# Mutating a minibinder against a bacterial sensory rhodopsin transducer

Target, the sensory rhodopsin transducer: MAGKKNWYFADGYLPEKVDNGLMEAHEALMFFNPSGLAVQVELSVFFSDRAPFKGIIIDVPAERVISIRLDNPADLGGALIPPLTQYALQVSASAPIVCQFGRVDTTQQALAYYVGVGYCED

Starting binder, 78 residues: QSEPEYILDVSKEFARNLLSGNPSIAKLKRDYRNQVNFLRQQIEEIGDSDLELKQEYRDFIKEFRAGAKRALERLKAQ

Predicted complex (target, then binder):
Amino acid sequence: MAGKKNWYFADGYLPEKVDNGLMEAHEALMFFNPSGLAVQVELSVFFSDRAPFKGIIIDVPAERVISIRLDNPADLGGALIPPLTQYALQVSASAPIVCQFGRVDTTQQALAYYVGVGYCED
Amino acid sequence: QSEPEYILDVSKEFARNLLSGNPSIAKLKRDYRNQVNFLRQQIEEIGDSDLELKQEYRDFIKEFRAGAKRALERLKAQ
């Protein structure tokens, strides 16, 4: 069975919105479910200076990849991660899944793209 | 505007878009549950620091619940 049930991404920090014409700076979390059964994910957001947001429920259909934007409350079931705030992510899945974190930083002259593999365990 | 006031404004916009849209019944229920859970966690974070704002959050949750019930009945009638 591909993937793991638990994933951790420690290096979240949303930039302020900057749009340089082609791509808005943002951070995203990708869920890839290669199995034939839908997987339910519980996402929790942890902060350095306040209580965590726990229990955001996201469905990942069988044989699909979905991407959520961490700067978009509509993708987080209405939860808001404020910009310029350090955060970390914990994913708990009902069955093994593959997760990946990405950051696109367009606040500088050179575009920066970061992909975080994260830590995972069953 | 304080961060908890900003969060409430964003939450109201999220709710408005959800309830005026045409989501599947499953999505409406999922987003409603996630949002109410989030708002309750924000109320706990406010604690005793701003009792008036805390009440605004509670009032909004009540309005959102009533609106979600109406949206659910509308979607079931389709």

The site centers on a stretch of the target from Pro73 to Pro82, mostly loop, with nonpolar side chains and two glycines, Gly77 and Gly78. Beside it lie the strand residues Phe53, Ile57 and Asp59 and a loop carrying Arg50. The binder's helix 1 lies along the first stretch, while helix 2 spans both regions.

All structures and outcomes here are computed, with each effect drawn from a prediction of the interface and none from measurement. Each step mutates the parent, the best design so far, and is compared with it.

## 1. E3N

E3N ranks worse. In the parent, Glu3 of helix 1 forms a salt bridge with the target's Arg50 and rests against Pro82. Asparagine is shorter and neutral, so the lost charge pairing is a likely cause, though the variant cannot be placed reliably on the target.

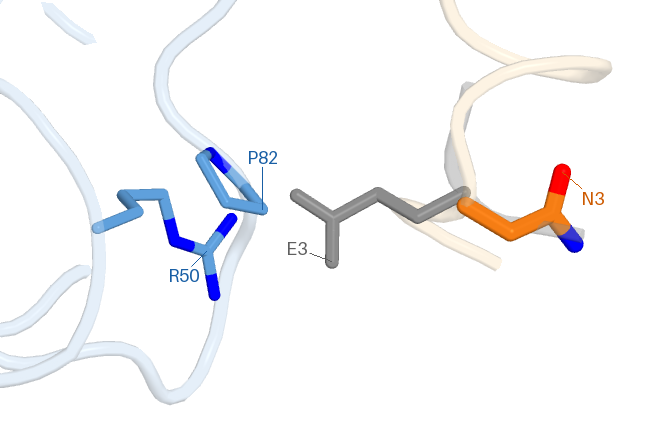
E3N beside Arg50 and Pro82, with the old side chain gray, the new one orange and target residues blue. Dashes in these pictures mark polar contacts in a single prediction; a bond that most other predictions lack is treated as absent in the text.

## 2. I7W

I7W is predicted to weaken binding greatly. The binder's Ile7, in helix 1, sits against the target's Leu80, a natural pairing of aliphatic side chains. With tryptophan the binding mode becomes uncertain, perhaps because the large indole ring does not fit.

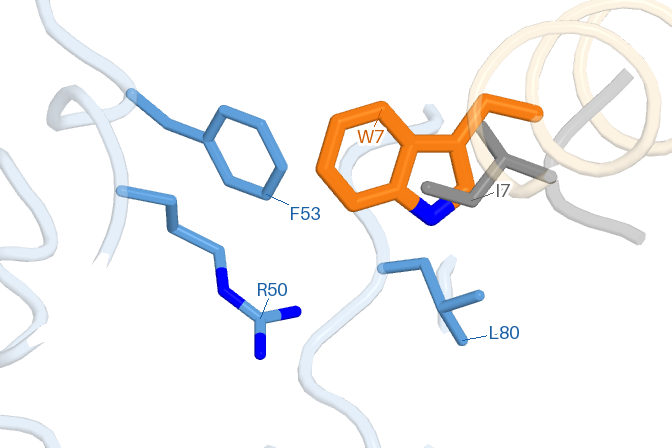
I7W with target residues Arg50, Phe53 and Leu80.

## 3. F38T

With F38T, the design ranks far worse. Phe38 reaches from helix 2 to the target's Phe53, Gly78, Ala79 and Leu80, linking strand and loop. Small, polar threonine probably cannot cover that surface, and the model finds no dependable arrangement for the complex.

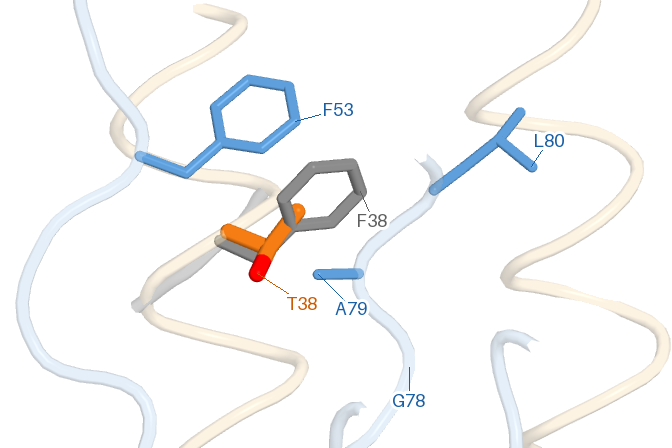
F38T laid onto the parent's pose, with target residues Phe53, Gly78, Ala79 and Leu80.

## 4. Y32E

Y32E ranks better and becomes the parent. Neither tyrosine nor glutamate at this helix 2 position keeps a consistent contact with the target, so the interface does not explain the gain. Glutamate may suit the binder's own helix better.

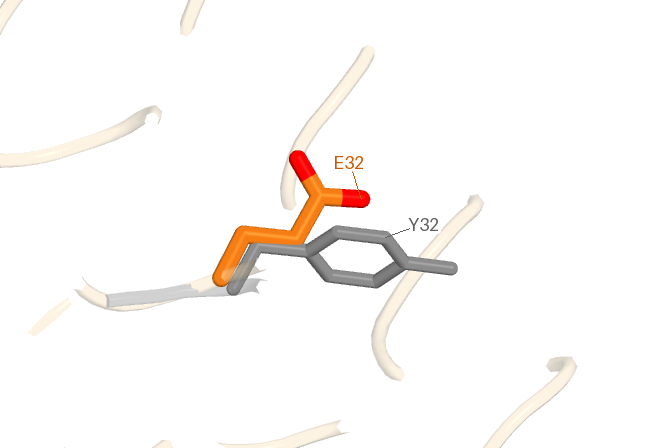
Y32E, with no target residue close enough to be drawn.

## 5. S11A

S11A leaves the ranking essentially unchanged, and the parent stays. Ser11 in helix 1 only grazes the target's Gly78, and alanine makes no lasting contact. The hydroxyl appears to contribute little.

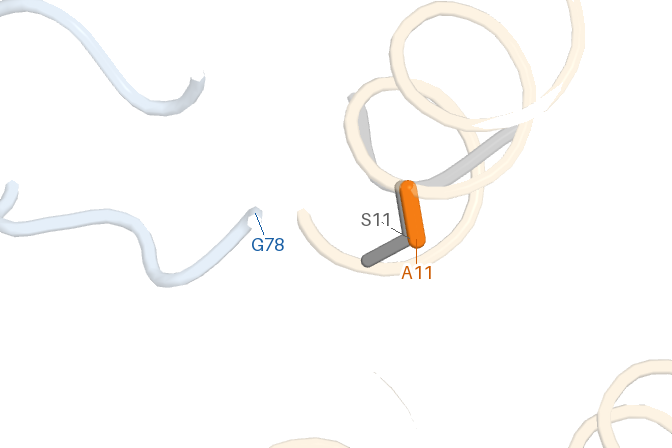
S11A near the target's Gly78.

## 6. F38M

F38M is predicted to weaken binding sharply. The current parent's Phe38 lies against the target's Phe53, Gly78 and Ala79, whereas the methionine variant has no trustworthy placement. Methionine is nonpolar but flexible, which suggests that the position needs the flat, rigid ring as well as hydrophobicity.

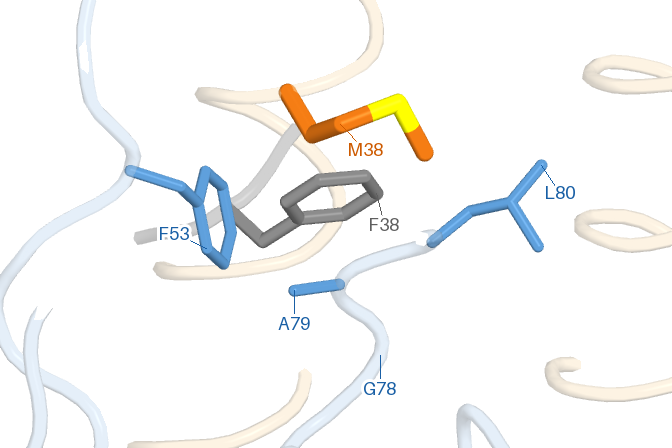
F38M with target residues Phe53, Gly78, Ala79 and Leu80.

## 7. N34R and F38L

Together, N34R and F38L rank far worse. In the parent, Asn34 of helix 2 touches the target's Ile56, Ile57 and Gly77 and hydrogen-bonds to the Ile57 backbone. Arginine could crowd that space, while leucine removes the ring at position 38. The variant's position is uncertain, and the two effects cannot be separated.

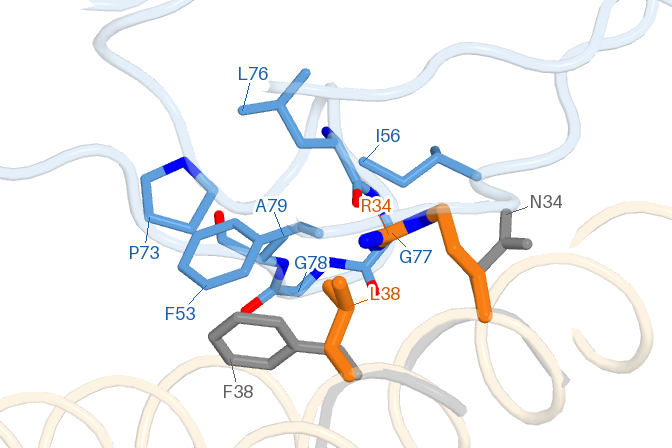
N34R and F38L laid onto the parent's pose, with target residues including Phe53, Ile56, Gly77 and Gly78.

## 8. E45Y

E45Y ranks far below the parent. Glu45, in helix 2, only brushes the target's Arg50 and Ala51 in this parent, yet tyrosine leaves the binding mode unresolved. Such light contacts hardly explain the drop, although losing a negative charge near Arg50 or adding bulk could contribute.

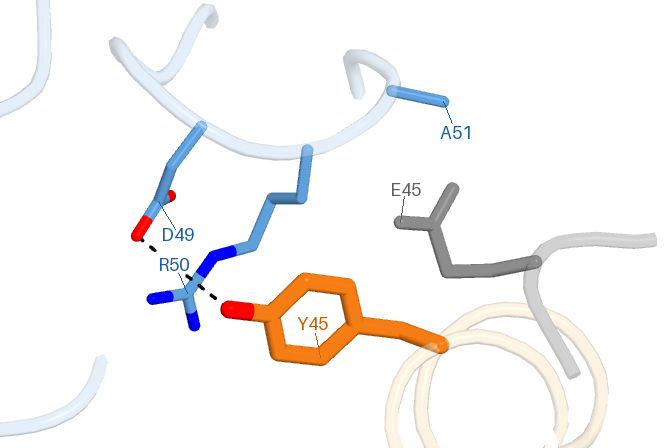
E45Y with target residues Asp49, Arg50 and Ala51.

## 9. V10F

The prediction for V10F is much weaker binding. Val10 in helix 1 meets the target's Pro73. Phenylalanine keeps that contact and reaches Gly78, while the binder's Gln41 gains contact with the target's Phe53. The added contacts do not account for the loss; possibly the ring disturbs how the helix sits against the loop.

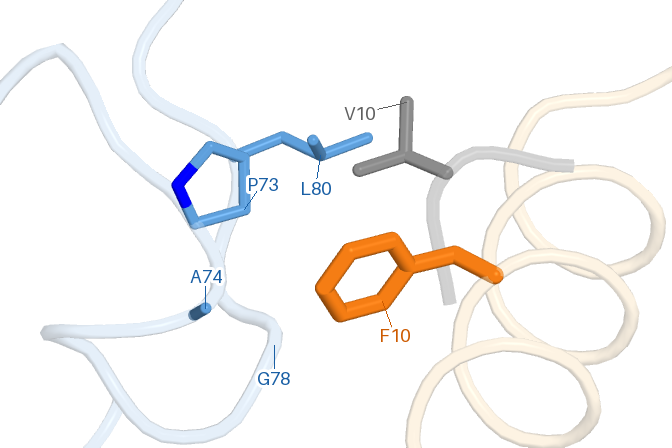
V10F with target residues Pro73, Ala74, Gly78 and Leu80.

## 10. N37V

N37V also ranks far worse. Asn37 in helix 2 hydrogen-bonds to the backbone of the target's Lys54. Valine's side chain cannot, and leans on Phe53 instead. The binder's Asn34 leaves Ile56 and Ile57 to bond with the target's Gly55 backbone, and its Gln41 bonds to the Pro52 backbone. This rearrangement suggests that a nonpolar, beta-branched residue sits poorly beside the strand's exposed backbone.

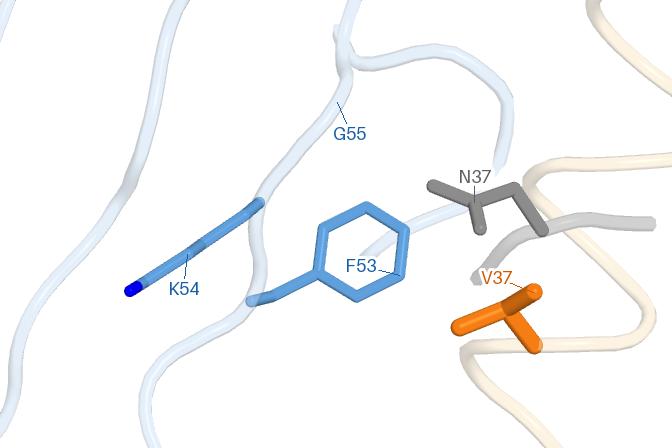
N37V with target residues Phe53, Lys54 and Gly55.

## 11. F38A

For F38A, the ranking falls steeply. A methyl group replaces the ring that meets the target's Phe53, Gly78 and Ala79, and no reliable complex emerges. Threonine, methionine and alanine each cost heavily here, pointing to the aromatic ring as an anchor.

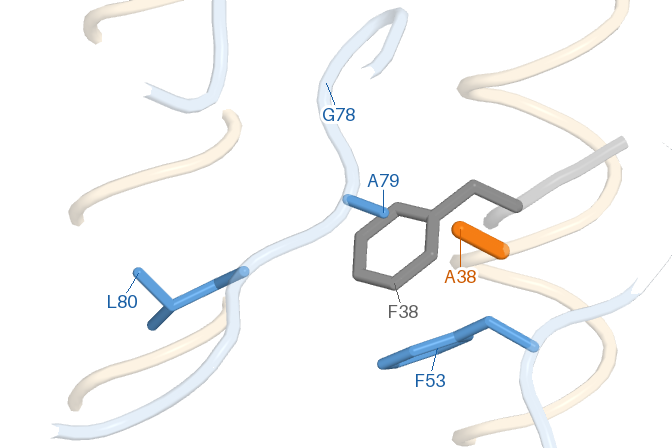
F38A with target residues Phe53, Gly78, Ala79 and Leu80.

## 12. V10I and K27L

Combining V10I with K27L is predicted to weaken binding greatly. The first enlarges the binder's valine against the target's Pro73. The second removes a charge from helix 2, where Lys27 just reaches the target's Ala74. The variant cannot be placed with confidence. Crowding at position 10 would agree with V10F, but either mutation could be responsible.

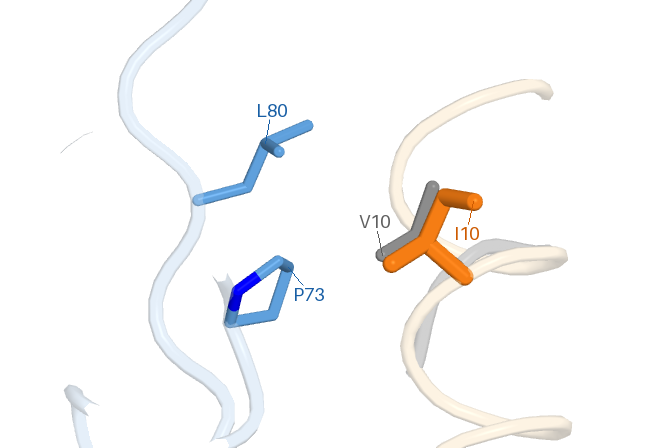
V10I with target residues Pro73 and Leu80.

## 13. F14Y and K27I

The pair F14Y and K27I ranks far worse. Phe14 in helix 1 covers the target's Ala74, Gly77 and Gly78; tyrosine keeps these and adds Pro73. Ile27 loses lysine's faint contact with Ala74. Elsewhere, the binder's Glu3 gains the target's Pro82, and Ile7 and Phe38 gain Leu80, but Asn34 loses Ile56 and Ile57, including its hydrogen bond. Either the added hydroxyl or the lost lysine might be the cause.

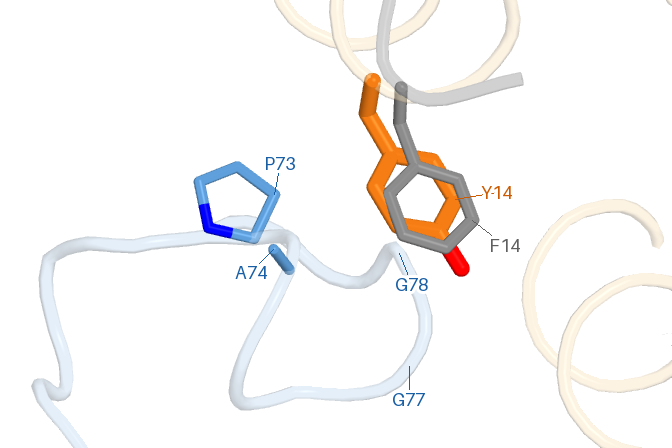
F14Y with target residues Pro73, Ala74, Gly77 and Gly78.

## 14. R33L and N34S

R33L with N34S ranks better, and both mutations pass into the new parent. Arg33 in helix 2 hydrogen-bonds to the target's Gly55 backbone, whereas leucine has no persistent contact. Ser34 gives up asparagine's contacts with Ile56 and Ile57, staying against Gly77 and bonding to its backbone. Because glycine has no side chain, a short polar residue can approach it closely.

Helix 1 contacts change too: Glu3 gains the target's Pro82, Ile7 gains Leu80, and Phe14 replaces Val10 against Pro73. The binder's Phe38 loses Gly78, and Asn37 loses its bond to Lys54, so that bond alone is unlikely to explain the N37V result. This step cannot divide the credit between the two mutations.

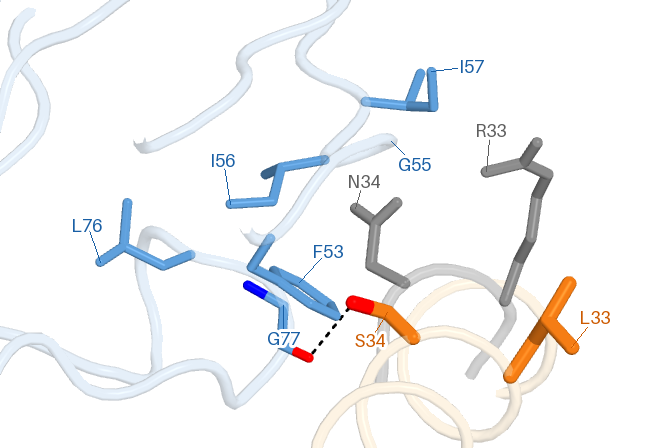
R33L and N34S with target residues including Gly55, Ile56, Ile57 and Gly77.

## 15. S34N

S34N, which restores asparagine while keeping Leu33, ranks worse. Asn34 again touches the target's Ile56 and bonds to the Ile57 backbone instead of Gly77. The binder's Asn37 and Gln41 bond to the Lys54 backbone, and Val10 returns to Pro73, but the new contacts of Glu3, Ile7 and Phe14 disappear. Serine is therefore favored in this background, perhaps because its bond to the loop seats the binder better than bonds along the strand. Leu33's own contribution remains unknown.

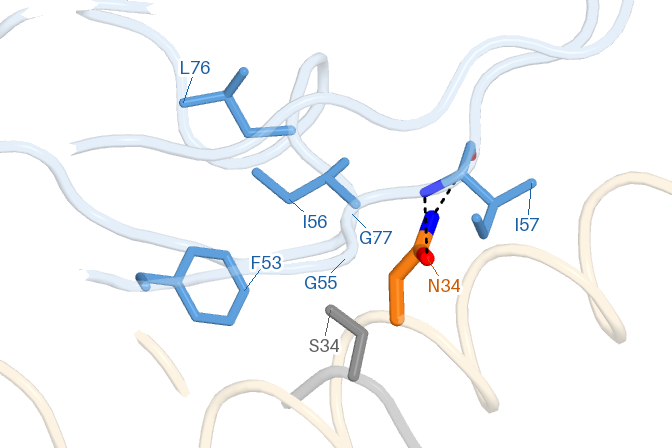
S34N with target residues including Ile56, Ile57 and Gly77.

## 16. Y6R and D31E

Y6R plus D31E is predicted to weaken binding severely, and the complex is poorly defined. Tyr6 in helix 1 lies against the target's Leu80, a nonpolar partner that should suit a ring better than charged arginine. Asp31 in helix 2 skims the target's Gly77, and glutamate lengthens it by a methylene. The pair alone cannot show which change matters.

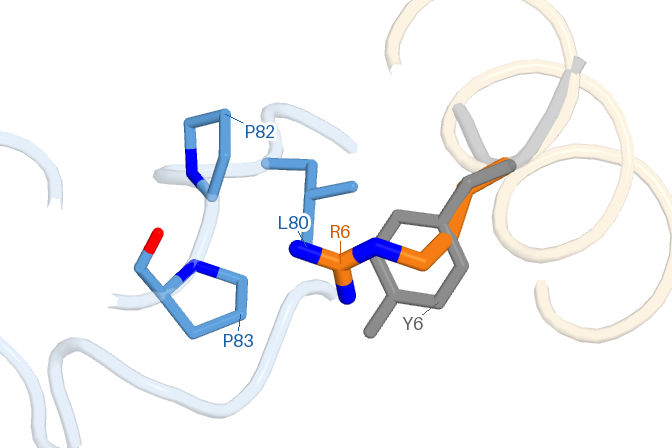
Y6R laid onto the parent's pose, with target residues Leu80, Pro82 and Pro83.

## 17. R30L

With R30L, the design ranks far worse. Arg30 in helix 2 lies along the target's Ile57 and forms a salt bridge with Asp59. Leucine touches both but cannot pair with the carboxylate, a likely reason for the loss. The binder's Leu33 and Ser34 now engage Ile57, and Val10 meets Pro73, while Glu3 loses Pro82 and both Ile7 and Val10 lose Leu80.

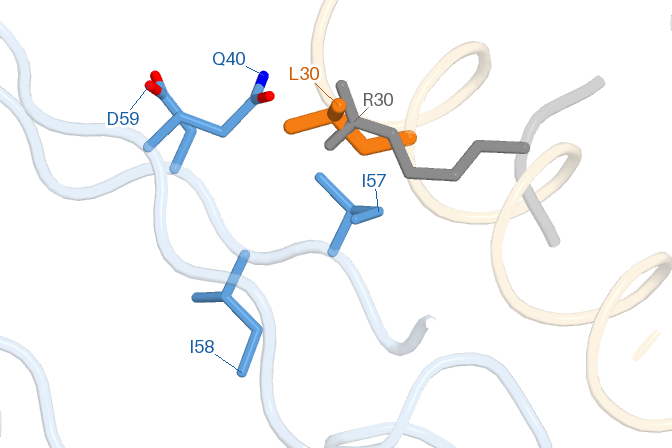
R30L with target residues Gln40, Ile57, Ile58 and Asp59.

## 18. D31E

On its own, D31E ranks far worse. Aspartate's slight contact with the target's Gly77 gives way to an equally slight one with Ile57. The binder's Val10 gains Pro73, and Glu45 loses a hydrogen bond to the target's Ala51 backbone. These small changes do not clearly explain the drop. D31E could account for step 16 by itself, leaving the effect of Y6R open.

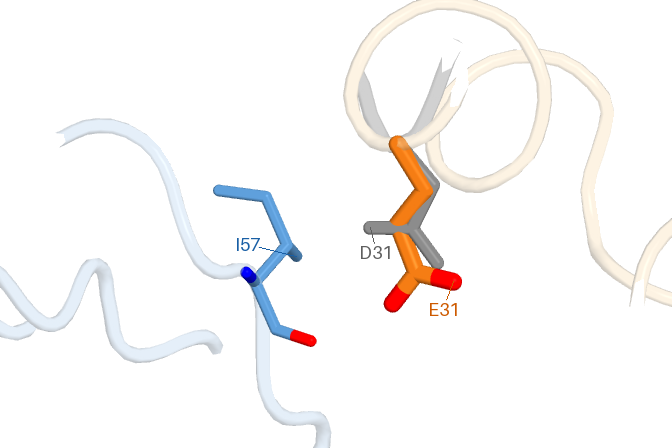
D31E near the target's Ile57, with the parent laid onto the new pose.

## 19. Q35F

Q35F is predicted to strengthen binding and is carried forward. Like Gln35, the new phenylalanine in helix 2 rests against the target's Gly78 and forms a backbone-to-backbone hydrogen bond with Gly77, which needs no particular side chain. The binder's Tyr6 also gains contact with the target's Pro83. A flat ring may cover the glycine loop better than a flexible amide does.

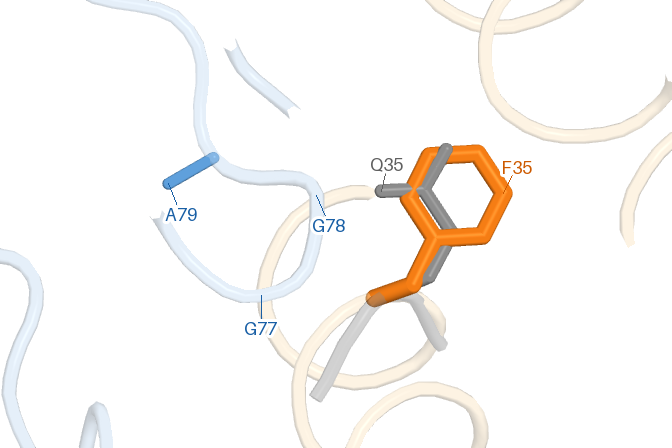
Q35F with target residues Gly77, Gly78 and Ala79.

## The final design

The best design carries Y32E, R33L, N34S and Q35F. It ranks far better than the starting binder, and its interface is predicted with confidence.

Final binder: QSEPEYILDVSKEFARNLLSGNPSIAKLKRDELSFVNFLRQQIEEIGDSDLELKQEYRDFIKEFRAGAKRALERLKAQ

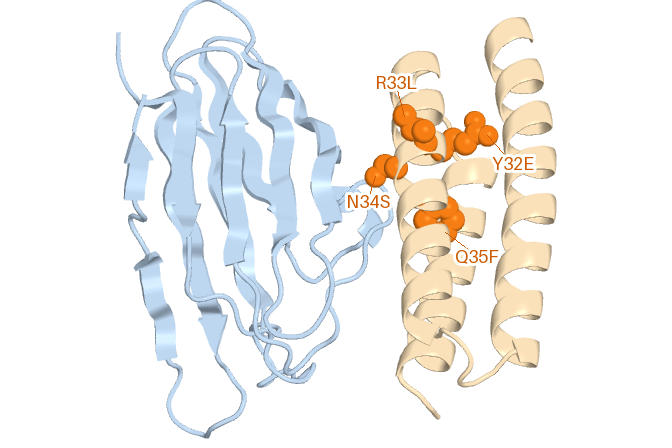
The final complex, with the target pale blue, the binder pale orange and side chains that differ from the start shown as orange spheres.

## What this target wants

The predictions favor nonpolar coverage of the target's loop, with charge pairs on either side. The binder's Phe38 is the clearest anchor, joining the target's Phe53 to Ala79 and Leu80. Tyr6, Ile7 and Val10 gather around Leu80, while Phe14 covers Pro73, Ala74 and both glycines. At those glycines, the predictions prefer a small hydrogen-bonding serine at binder position 34 and an aromatic ring at 35.

Around this core, they favor an acid at binder position 3 for the target's Arg50, and arginine at 30 for Asp59. The binder's Gln41 and Glu45 supply hydrogen bonds to the backbone around the target's Ala51. Asn37, Asp31 and Glu32 are also preferred over the alternatives tried, for less clear reasons.

The changes to avoid, by these predictions, are removing the ring at 38, adding large aromatics at 7, 10 or 45, neutralizing either salt bridge, placing valine at 37 and lengthening Asp31. Extra contacts alone are a poor guide, since several variants gain them and still rank far worse.